The target is YjbR protein from Chitinophaga, possibly a single domain of it: MNLDAYTYLQQVRAIALALPGVTEAPCHGTPGFWVHKKLLGRIKEDGETLAIRTQEREKWMEAAPDIFFITDHYQNYPMMLIHLAKVDQKDLAGLFLAAWKERAPKKLQQAYEEPAKKQKKS

The starting binder is an antibody Fv, numbered sequentially along each chain: VH: DVQLVESGGGLVQPGGSRKLSCSASGFTIRNSLLHWVRQAPEKGLEWVAYIVLGSSYIYYADTVKGRFTISRDDPKNTLFLQMTSLRSEDTAMYYCVRVHVSSSDEVEIFWGQGTTLTVSS VL: DIVMTQATSSVPVTPGESVSISCRSSKSLLDFEGDNFLYWFLQRPGQSPQLLIYRASNRASGVPDRFSGSGSGTAFTLTISRLEAEDVGVYYCMQDYDAQWTFGAGTKLELK

Predicted starting complex, target first:
């Protein structure tokens, strides 16, 4: 992979900003992605690692520890680190969607889900 | 070893312009967290400007916004501060500052030696 | 803007004593990860600032263990035990919660 930090940022932007109500603003000096003032994830200072909110990190880390990991700093927080050079884009999109479903206001989530439910019923 | 060397200061008349440089060695500025900070004579520290991730984020203190421009030349490993419409209040020692955060979240902050700008008639 | 306040501007000191320096912020510096984005610097006479403590309580590389940081949210303390003559200078607190740094006015330690 010959991608650089700007390319990883653009990949994360394409996924995160597609979710309703998600905005980009700095988190501790690097790009952060927020919904209603709650952080979903941020690019770490190396530009190659994403910290993302998740309640299921043990599952991800067991499945692919060379991609999904933590440092001691994160042991007591619902966060997981991702090597952006290695992560599958569908997995990254799923992780952002799950974080968004946890953090977004219910009214915003209902608007997102109503079109999908109508499609399923039709 | 990490070094930051500021240059380009000196005496400038009010309303004048000046470009400060910060030559970096021991690291690559391309993916670095970089600030300018100034200190007026016998005063405290004042943050001036910030640039990160290929210029994805650029911020200025309100006191310099519209007059100062932070930029970088990645091939030359050099950070710049272009200053225009200079005022006596801009008289200060100007520091180039790098923040480095390791993969284990250890933080290092490196300061240059500073370059002095004097704005006086 | 997040305002950083160091209420004490100068403290006369004697080597060997313990000294505490306070810093307050106008807004909580604690994030959801449990980090406080508060930093302590020492500027010795004629020198550039040097990082002592990052994220409220972590000593920077090479900083002696007589320096310790504590506090959370809006109130922070730097403590120097067994102060040495080379510890004189001006101590600044700084916040880096949102990349737009603000500094306290500084607290100067001077030998009596």
């Amino acid at each position: 992979m010959n991608l650089d930090a700007y390319t990883y940022l653009q990949q994360v932007r394409a996924i995160a900003l597609a979710l309703p109500g998600v905005t980009e603003a700095p988190c501790h000096g690097t790009p952060g992605f927020w919904v209603h003032k709650k952080l979903l994830g941020r690019i770490k200072e190396d530009g190659e690692t994403l910290a993302i909110r998740t309640q299921e990190r043990e599952k991800w880390m067991e499945a692919a520890p060379d991609i999904f990991f933590i440092t001691d700093h994160y042991q007591n927080y619902p966060m997981m680190l991702i090597h952006l050079a290695k992560v599958d884009q569908k997995d990254l999109a799923g992780l952002f969607l799950a974080a968004w479903k946890e953090r977004a206001p219910k009214k915003l989530q209902q608007a997102y889900e109503e079109p999908a439910k109508k499609q399923k019923k039709s | 070893d990490v070094q930051l060397v500021e240059s380009g200061g000196g005496l400038v008349q009010p309303g004048g312009s000046r470009k400060l440089s910060c030559s970096a060695s021991g690291f690559t500025i391309r993916n670095s967290l970089l600030h300018w900070v100034r200190q007026a004579p016998e005063k405290g520290l004042e943050w001036v400007a910030y640039i990160v991730l290929g210029s994805s984020y650029i911020y200025y203190a309100d006191t310099v916004k519209g007059r100062f421009t932070i930029s970088r030349d990645d091939p030359k490993n050099t950070l710049f501060l272009q200053m225009t419409s200079l005022r006596s209040e801009d008289t200060a020692m100007y520091y180039c500052v790098r923040v480095h955060v390791s993969s284990s979240d250890e933080v290092e902050i490196f300061w240059g030696q500073g370059t002095t700008l004097t704005v006086s008639s | 803007d997040i305002v950083m306040t160091q209420a004490t501007s100068s403290v006369p000191v004697t080597p060997g004593e313990s000294v505490s320096i306070s810093c307050r912020s106008s807004k909580s510096l604690l994030d959801f990860e449990g980090d406080n984005f508060l930093y302590w610097f020492l500027q010795r006479p004629g020198q550039s600032p040097q990082l002592l403590i990052y994220r409220a309580s972590n000593r920077a590389s090479g900083v002696p263990d007589r320096f310790s940081g504590s506090g959370s949210g809006t109130a922070f303390t730097l403590t120097i035990s067994r102060l040495e003559a080379e510890d004189v200078g001006v101590y600044y607190c700084m916040q880096d919660y949102d990349a737009q740094w603000t500094f306290g006015a500084g607290t100067k330690l001077e030998l009596k």

The heavy chain meets the target around E24 to P31 and at K44 and E45, while the light chain reaches target H28, L39, H73 and Y74. All structures here are predicted, and all verdicts on binding are computed from them rather than measured. Each mutant is compared with the baseline, the best design so far.

## Mutant 1

Q: A colleague thinks light-chain E33M binds more poorly than the starting design. Do the predictions agree?

A: No, it is predicted to bind more strongly and becomes the baseline. In CDR-L1, methionine keeps the backbone hydrogen bond to target Y77 and the contact with Y74, and trades packing against M79 for packing against Y77. An uncharged side chain probably suits these aromatic neighbours better. Elsewhere, light-chain R55 loses its salt bridge to target E45 but eases away from the like-charged R42.

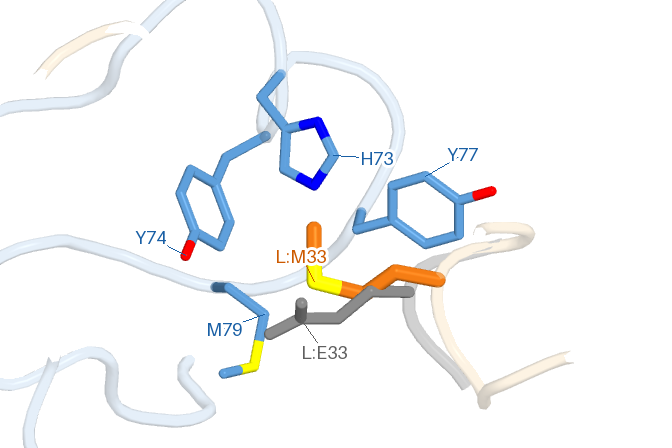
Light-chain E33M near target Y74, Y77 and M79, with the old side chain gray, the new one orange and target residues blue. Here and below, any dashes link polar atoms that lie close in one sampled model; the description keeps to bonds found in a majority of the models.

## Mutant 2

Q: Does light-chain D35N reduce predicted affinity?

A: Yes, it does, so D35 stays. Both versions of this CDR-L1 residue hydrogen-bond to target H73, so the contacts alone do not explain the drop. A charged carboxylate may be a better partner for histidine than a neutral amide.

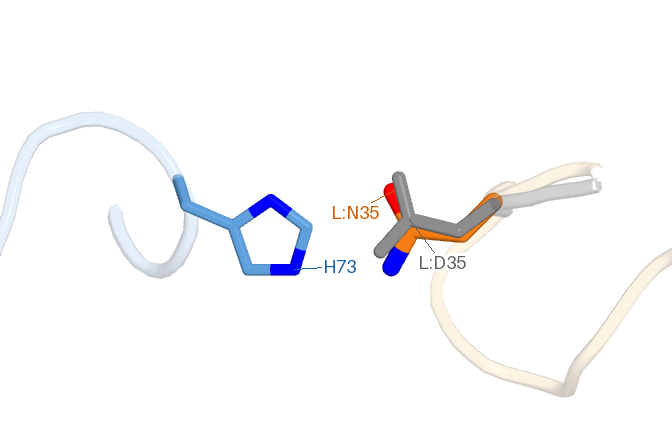
Light-chain D35N beside target H73.

## Mutant 3

Q: Does light-chain R55N make a weaker binder in the model?

A: Yes, much weaker, and the swap is dropped. R55, in CDR-L2, now only grazes target E45 and H73, and asparagine grazes H73 alone. Light-chain D31 also stops packing against target H28. These small changes hardly account for so large a loss, though arginine's charge may matter near the acidic E45.

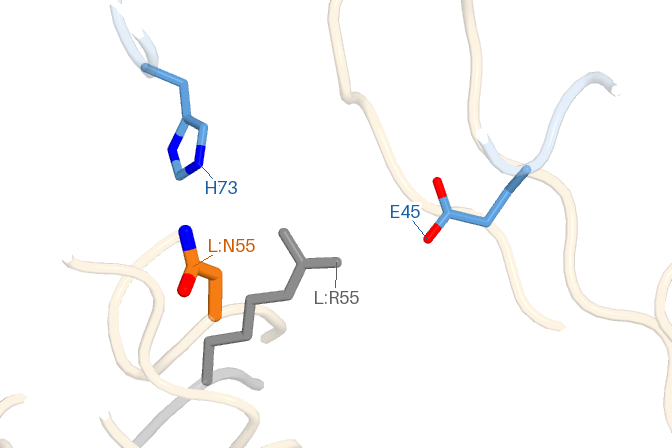
Light-chain R55N with target E45 and H73.

## Mutant 4

Q: Should I expect heavy-chain V52F to boost binding?

A: Yes, a boost is predicted, and the swap joins the baseline. Valine in CDR-H2 scarcely reaches target G29 and T30, whereas phenylalanine rests against T30 and P31, plausibly filling spare room. Light-chain D98 also gains hydrogen bonds to the backbone of target H28 and G29, although heavy-chain L53 and Y57 lose packing against target P31 and E24, respectively.

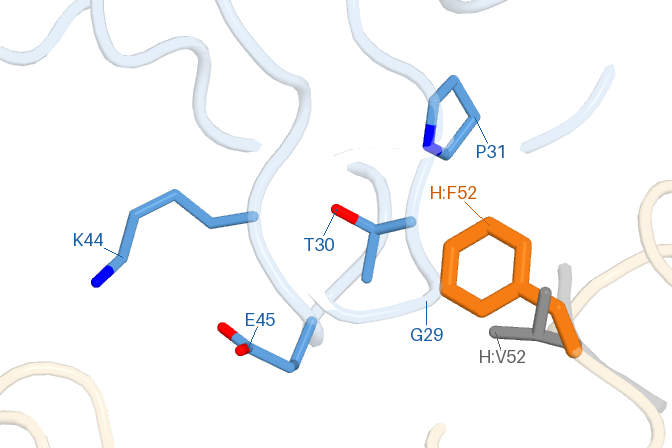
Heavy-chain V52F near target G29, T30 and P31.

## Mutant 5

Q: My colleague expects heavy-chain L33T to bind more poorly than the baseline. Is that the prediction?

A: Yes, modelled binding falls, so L33 remains. This CDR-H1 leucine lies against target E45, while threonine makes no lasting contact and is presumably too short. Light-chain M33 also loses its contact with target H73 and its backbone hydrogen bond to Y77.

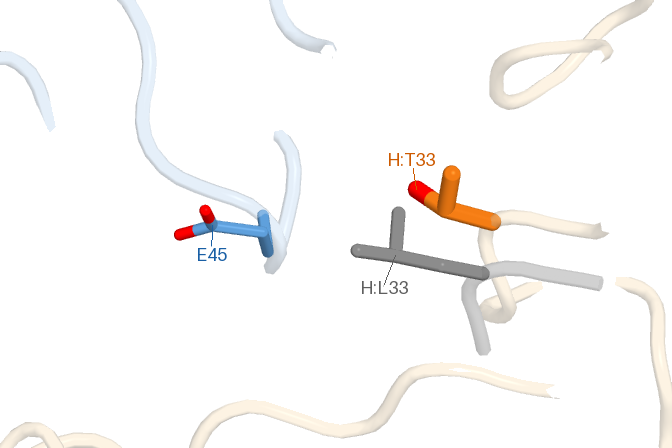
Heavy-chain L33T beside target E45.

## Mutant 6

Q: Does heavy-chain D105H lower the computed affinity?

A: Yes, it lowers it, and D105 is kept. The CDR-H3 aspartate forms a salt bridge with target K44, despite sitting near the like-charged E45. Histidine gives up that bridge and leans on target H73. Light-chain F32 gains contact with target M79, but light-chain D98 loses both hydrogen bonds to the target backbone. The bridge seems worth more than the new packing.

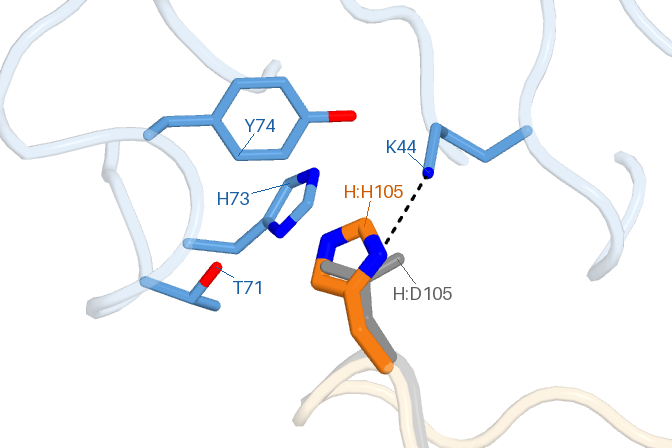
Heavy-chain D105H near target K44 and H73.

## Mutant 7

Q: Is light-chain F32Y a weaker binder in the predictions?

A: No, predicted binding is about the same, and the baseline stands. In CDR-L1, phenylalanine touches target L39, and tyrosine extends that to C27, R42 and M79. More contacts need not mean a better interface: the cost of partly burying a hydroxyl may offset them.

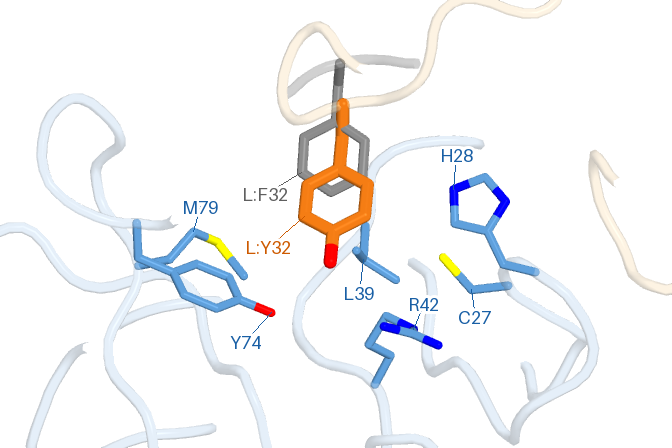
Light-chain F32Y among target C27, L39, R42 and M79.

## Mutant 8

Q: Should I expect stronger binding from heavy-chain L53P?

A: Yes, the model favors it, and it is carried forward. Leucine in CDR-H2 contacts target A5 and D46, while proline settles against the loop at D46 and G47. Neighbouring heavy-chain F52 now also reaches target E45 and G47, and heavy-chain D105 meets target T71, though light-chain M33 and D98 lose contact with target H73 and H28, respectively. Compact, rigid proline may let the two loops fit more closely.

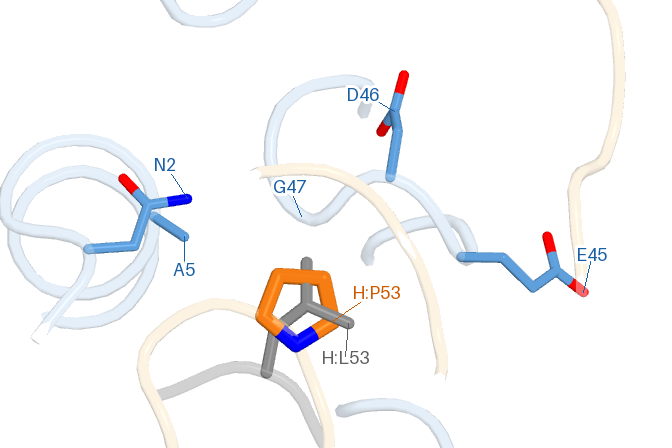
Heavy-chain L53P near target A5, D46 and G47.

## Mutant 9

Q: A colleague suspects heavy-chain S104R binds more poorly than the baseline. What is your view?

A: Predicted binding is comparable, so the baseline is unchanged. Serine and arginine alike only brush target T71 from CDR-H3, and the added charge finds no partner on the target.

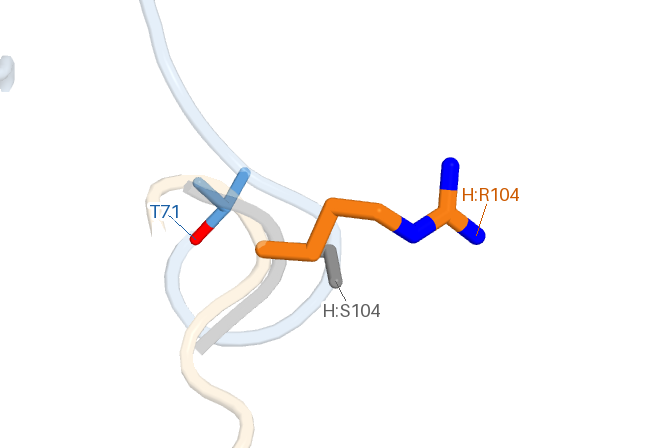
Heavy-chain S104R beside target T71.

## Mutant 10

Q: Does heavy-chain P53R reduce affinity in the model?

A: Yes, it reduces it, so P53 stays. Arginine forms a salt bridge with target E48 and a hydrogen bond to the D46 backbone, and light-chain D98 hydrogen-bonds to target H28 and G29. However, proline's packing against target D46 and G47 disappears, as does heavy-chain D105's against T71. Proline's close fit appears to outweigh the new polar bonds.

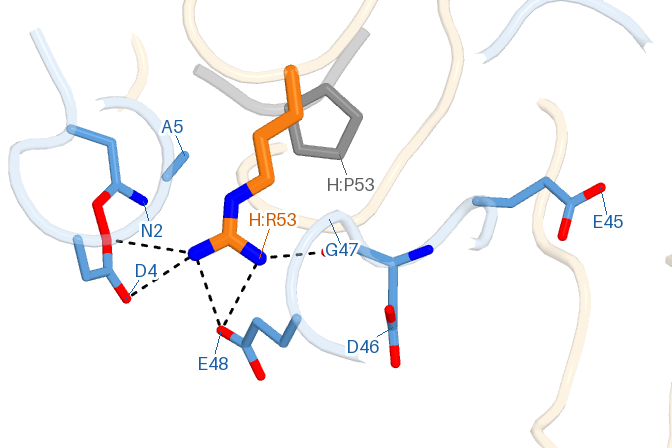
Heavy-chain P53R near target D46, G47 and E48.

## Mutant 11

Q: Does heavy-chain S104Q weaken predicted binding?

A: No, it is essentially unchanged, and S104 remains. Glutamine, like serine, hardly meets target T71. A salt bridge appears between heavy-chain R30 and target E48, with no clear benefit. With arginine also neutral here, this position seems to contribute little.

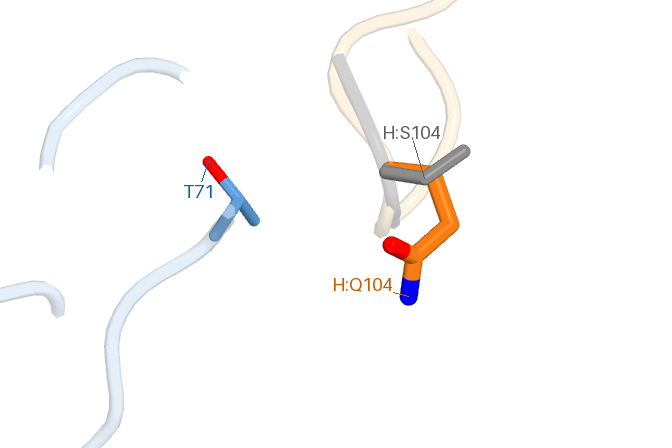
Heavy-chain S104Q beside target T71.

## Mutant 12

Q: Should I expect a boost from heavy-chain S103L?

A: Yes, a gain is predicted, and this becomes the baseline. Serine in CDR-H3 just skims target T71. Leucine packs against target T49 and F69, probably covering nonpolar surface that serine cannot reach, and makes a backbone hydrogen bond to T71. Heavy-chain R30 and N31 gain bonds to target E48 and the D46 backbone, respectively, while heavy-chain D105 loses its hold on T71 and moves near E45.

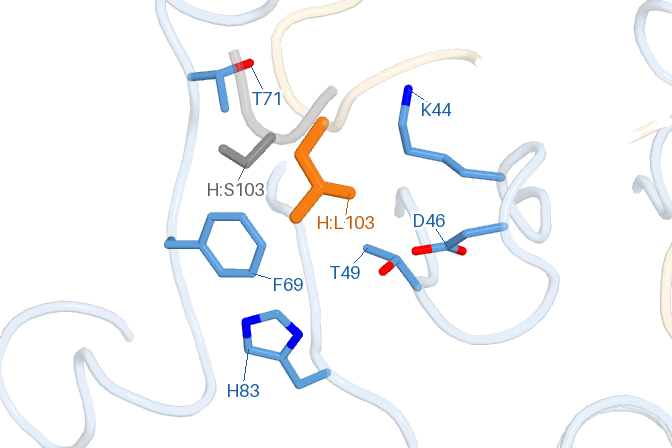
Heavy-chain S103L near target T49, F69 and T71.

## Mutant 13

Q: Is my colleague right that heavy-chain F52H should bind more poorly than the baseline?

A: Yes, the prediction agrees, and F52 is retained. Histidine still lies against target T30 and P31 but loses phenylalanine's contacts with E45 and G47. Given valine's showing too, this position seems to need a large, nonpolar side chain.

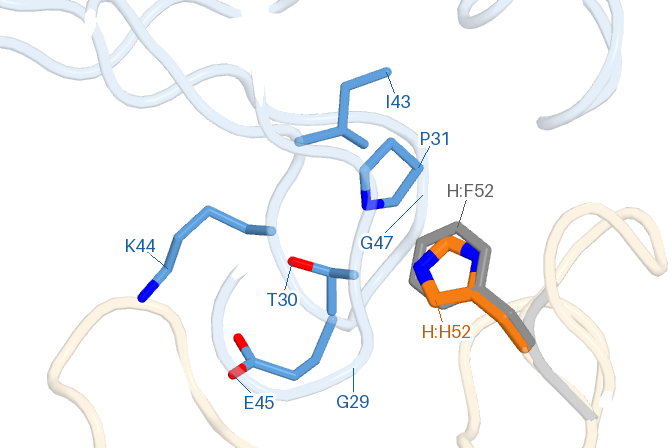
Heavy-chain F52H near target T30, P31, E45 and G47.

## Mutant 14

Q: Does heavy-chain D105Y reduce the expected affinity?

A: Yes, sharply, and the swap is discarded. Tyrosine keeps the contact with target H73 and hydrogen-bonds to R42, but the salt bridge to K44 is gone. Heavy-chain Y50, Y59 and L103 gain packing, while light-chain M33 loses target H73. Histidine also forfeits the bridge, suggesting the negative charge matters, though the contacts leave tyrosine's steeper fall unexplained.

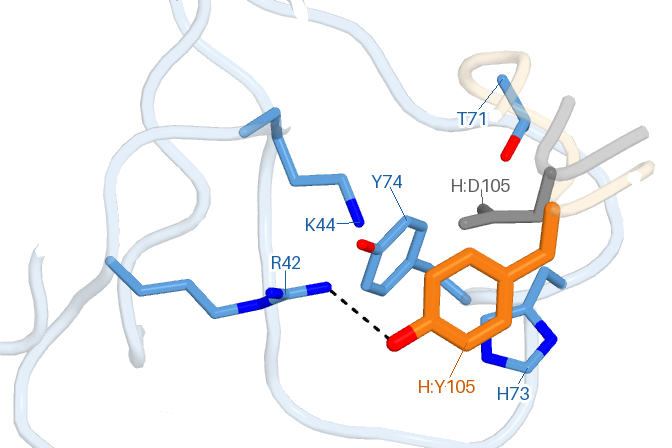
Heavy-chain D105Y near target R42, K44 and H73.

## What the target wants

The best design carries heavy-chain V52F+L53P+S103L and light-chain E33M. It has a confidently modelled interface and is predicted to bind far better than the start.

Its sequence is: VH: DVQLVESGGGLVQPGGSRKLSCSASGFTIRNSLLHWVRQAPEKGLEWVAYIFPGSSYIYYADTVKGRFTISRDDPKNTLFLQMTSLRSEDTAMYYCVRVHVSLSDEVEIFWGQGTTLTVSS VL: DIVMTQATSSVPVTPGESVSISCRSSKSLLDFMGDNFLYWFLQRPGQSPQLLIYRASNRASGVPDRFSGSGSGTAFTLTISRLEAEDVGVYYCMQDYDAQWTFGAGTKLELK

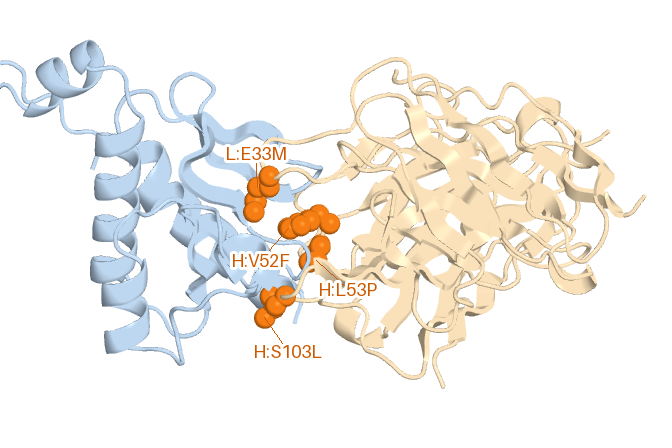
The whole final complex, with the target pale blue, the binder pale orange and side chains that differ from the start as orange spheres.

The predictions favor well-fitted nonpolar side chains. On the heavy chain, that means phenylalanine at 52 across target T30, P31, E45 and G47, proline at 53 against D46 and G47, leucine at 33 on E45, and leucine at 103 on T49 and F69. On the light chain, it means methionine at 33 beside target Y74 and Y77.

They also favor keeping the charges of heavy-chain D105, paired with target K44, light-chain D35, bonded to target H73, and light-chain R55, despite its slight contacts. Heavy-chain Y50 and Y57 and light-chain D31, F37 and Y97 hold the target's E24 to P31 stretch but are untested. Heavy-chain 104 tolerates arginine or glutamine, and light-chain 32 tolerates tyrosine.

The model argues against removing those charges, putting smaller or more polar residues at heavy-chain 33 or 52, and trading the fit of heavy-chain P53 for a salt bridge.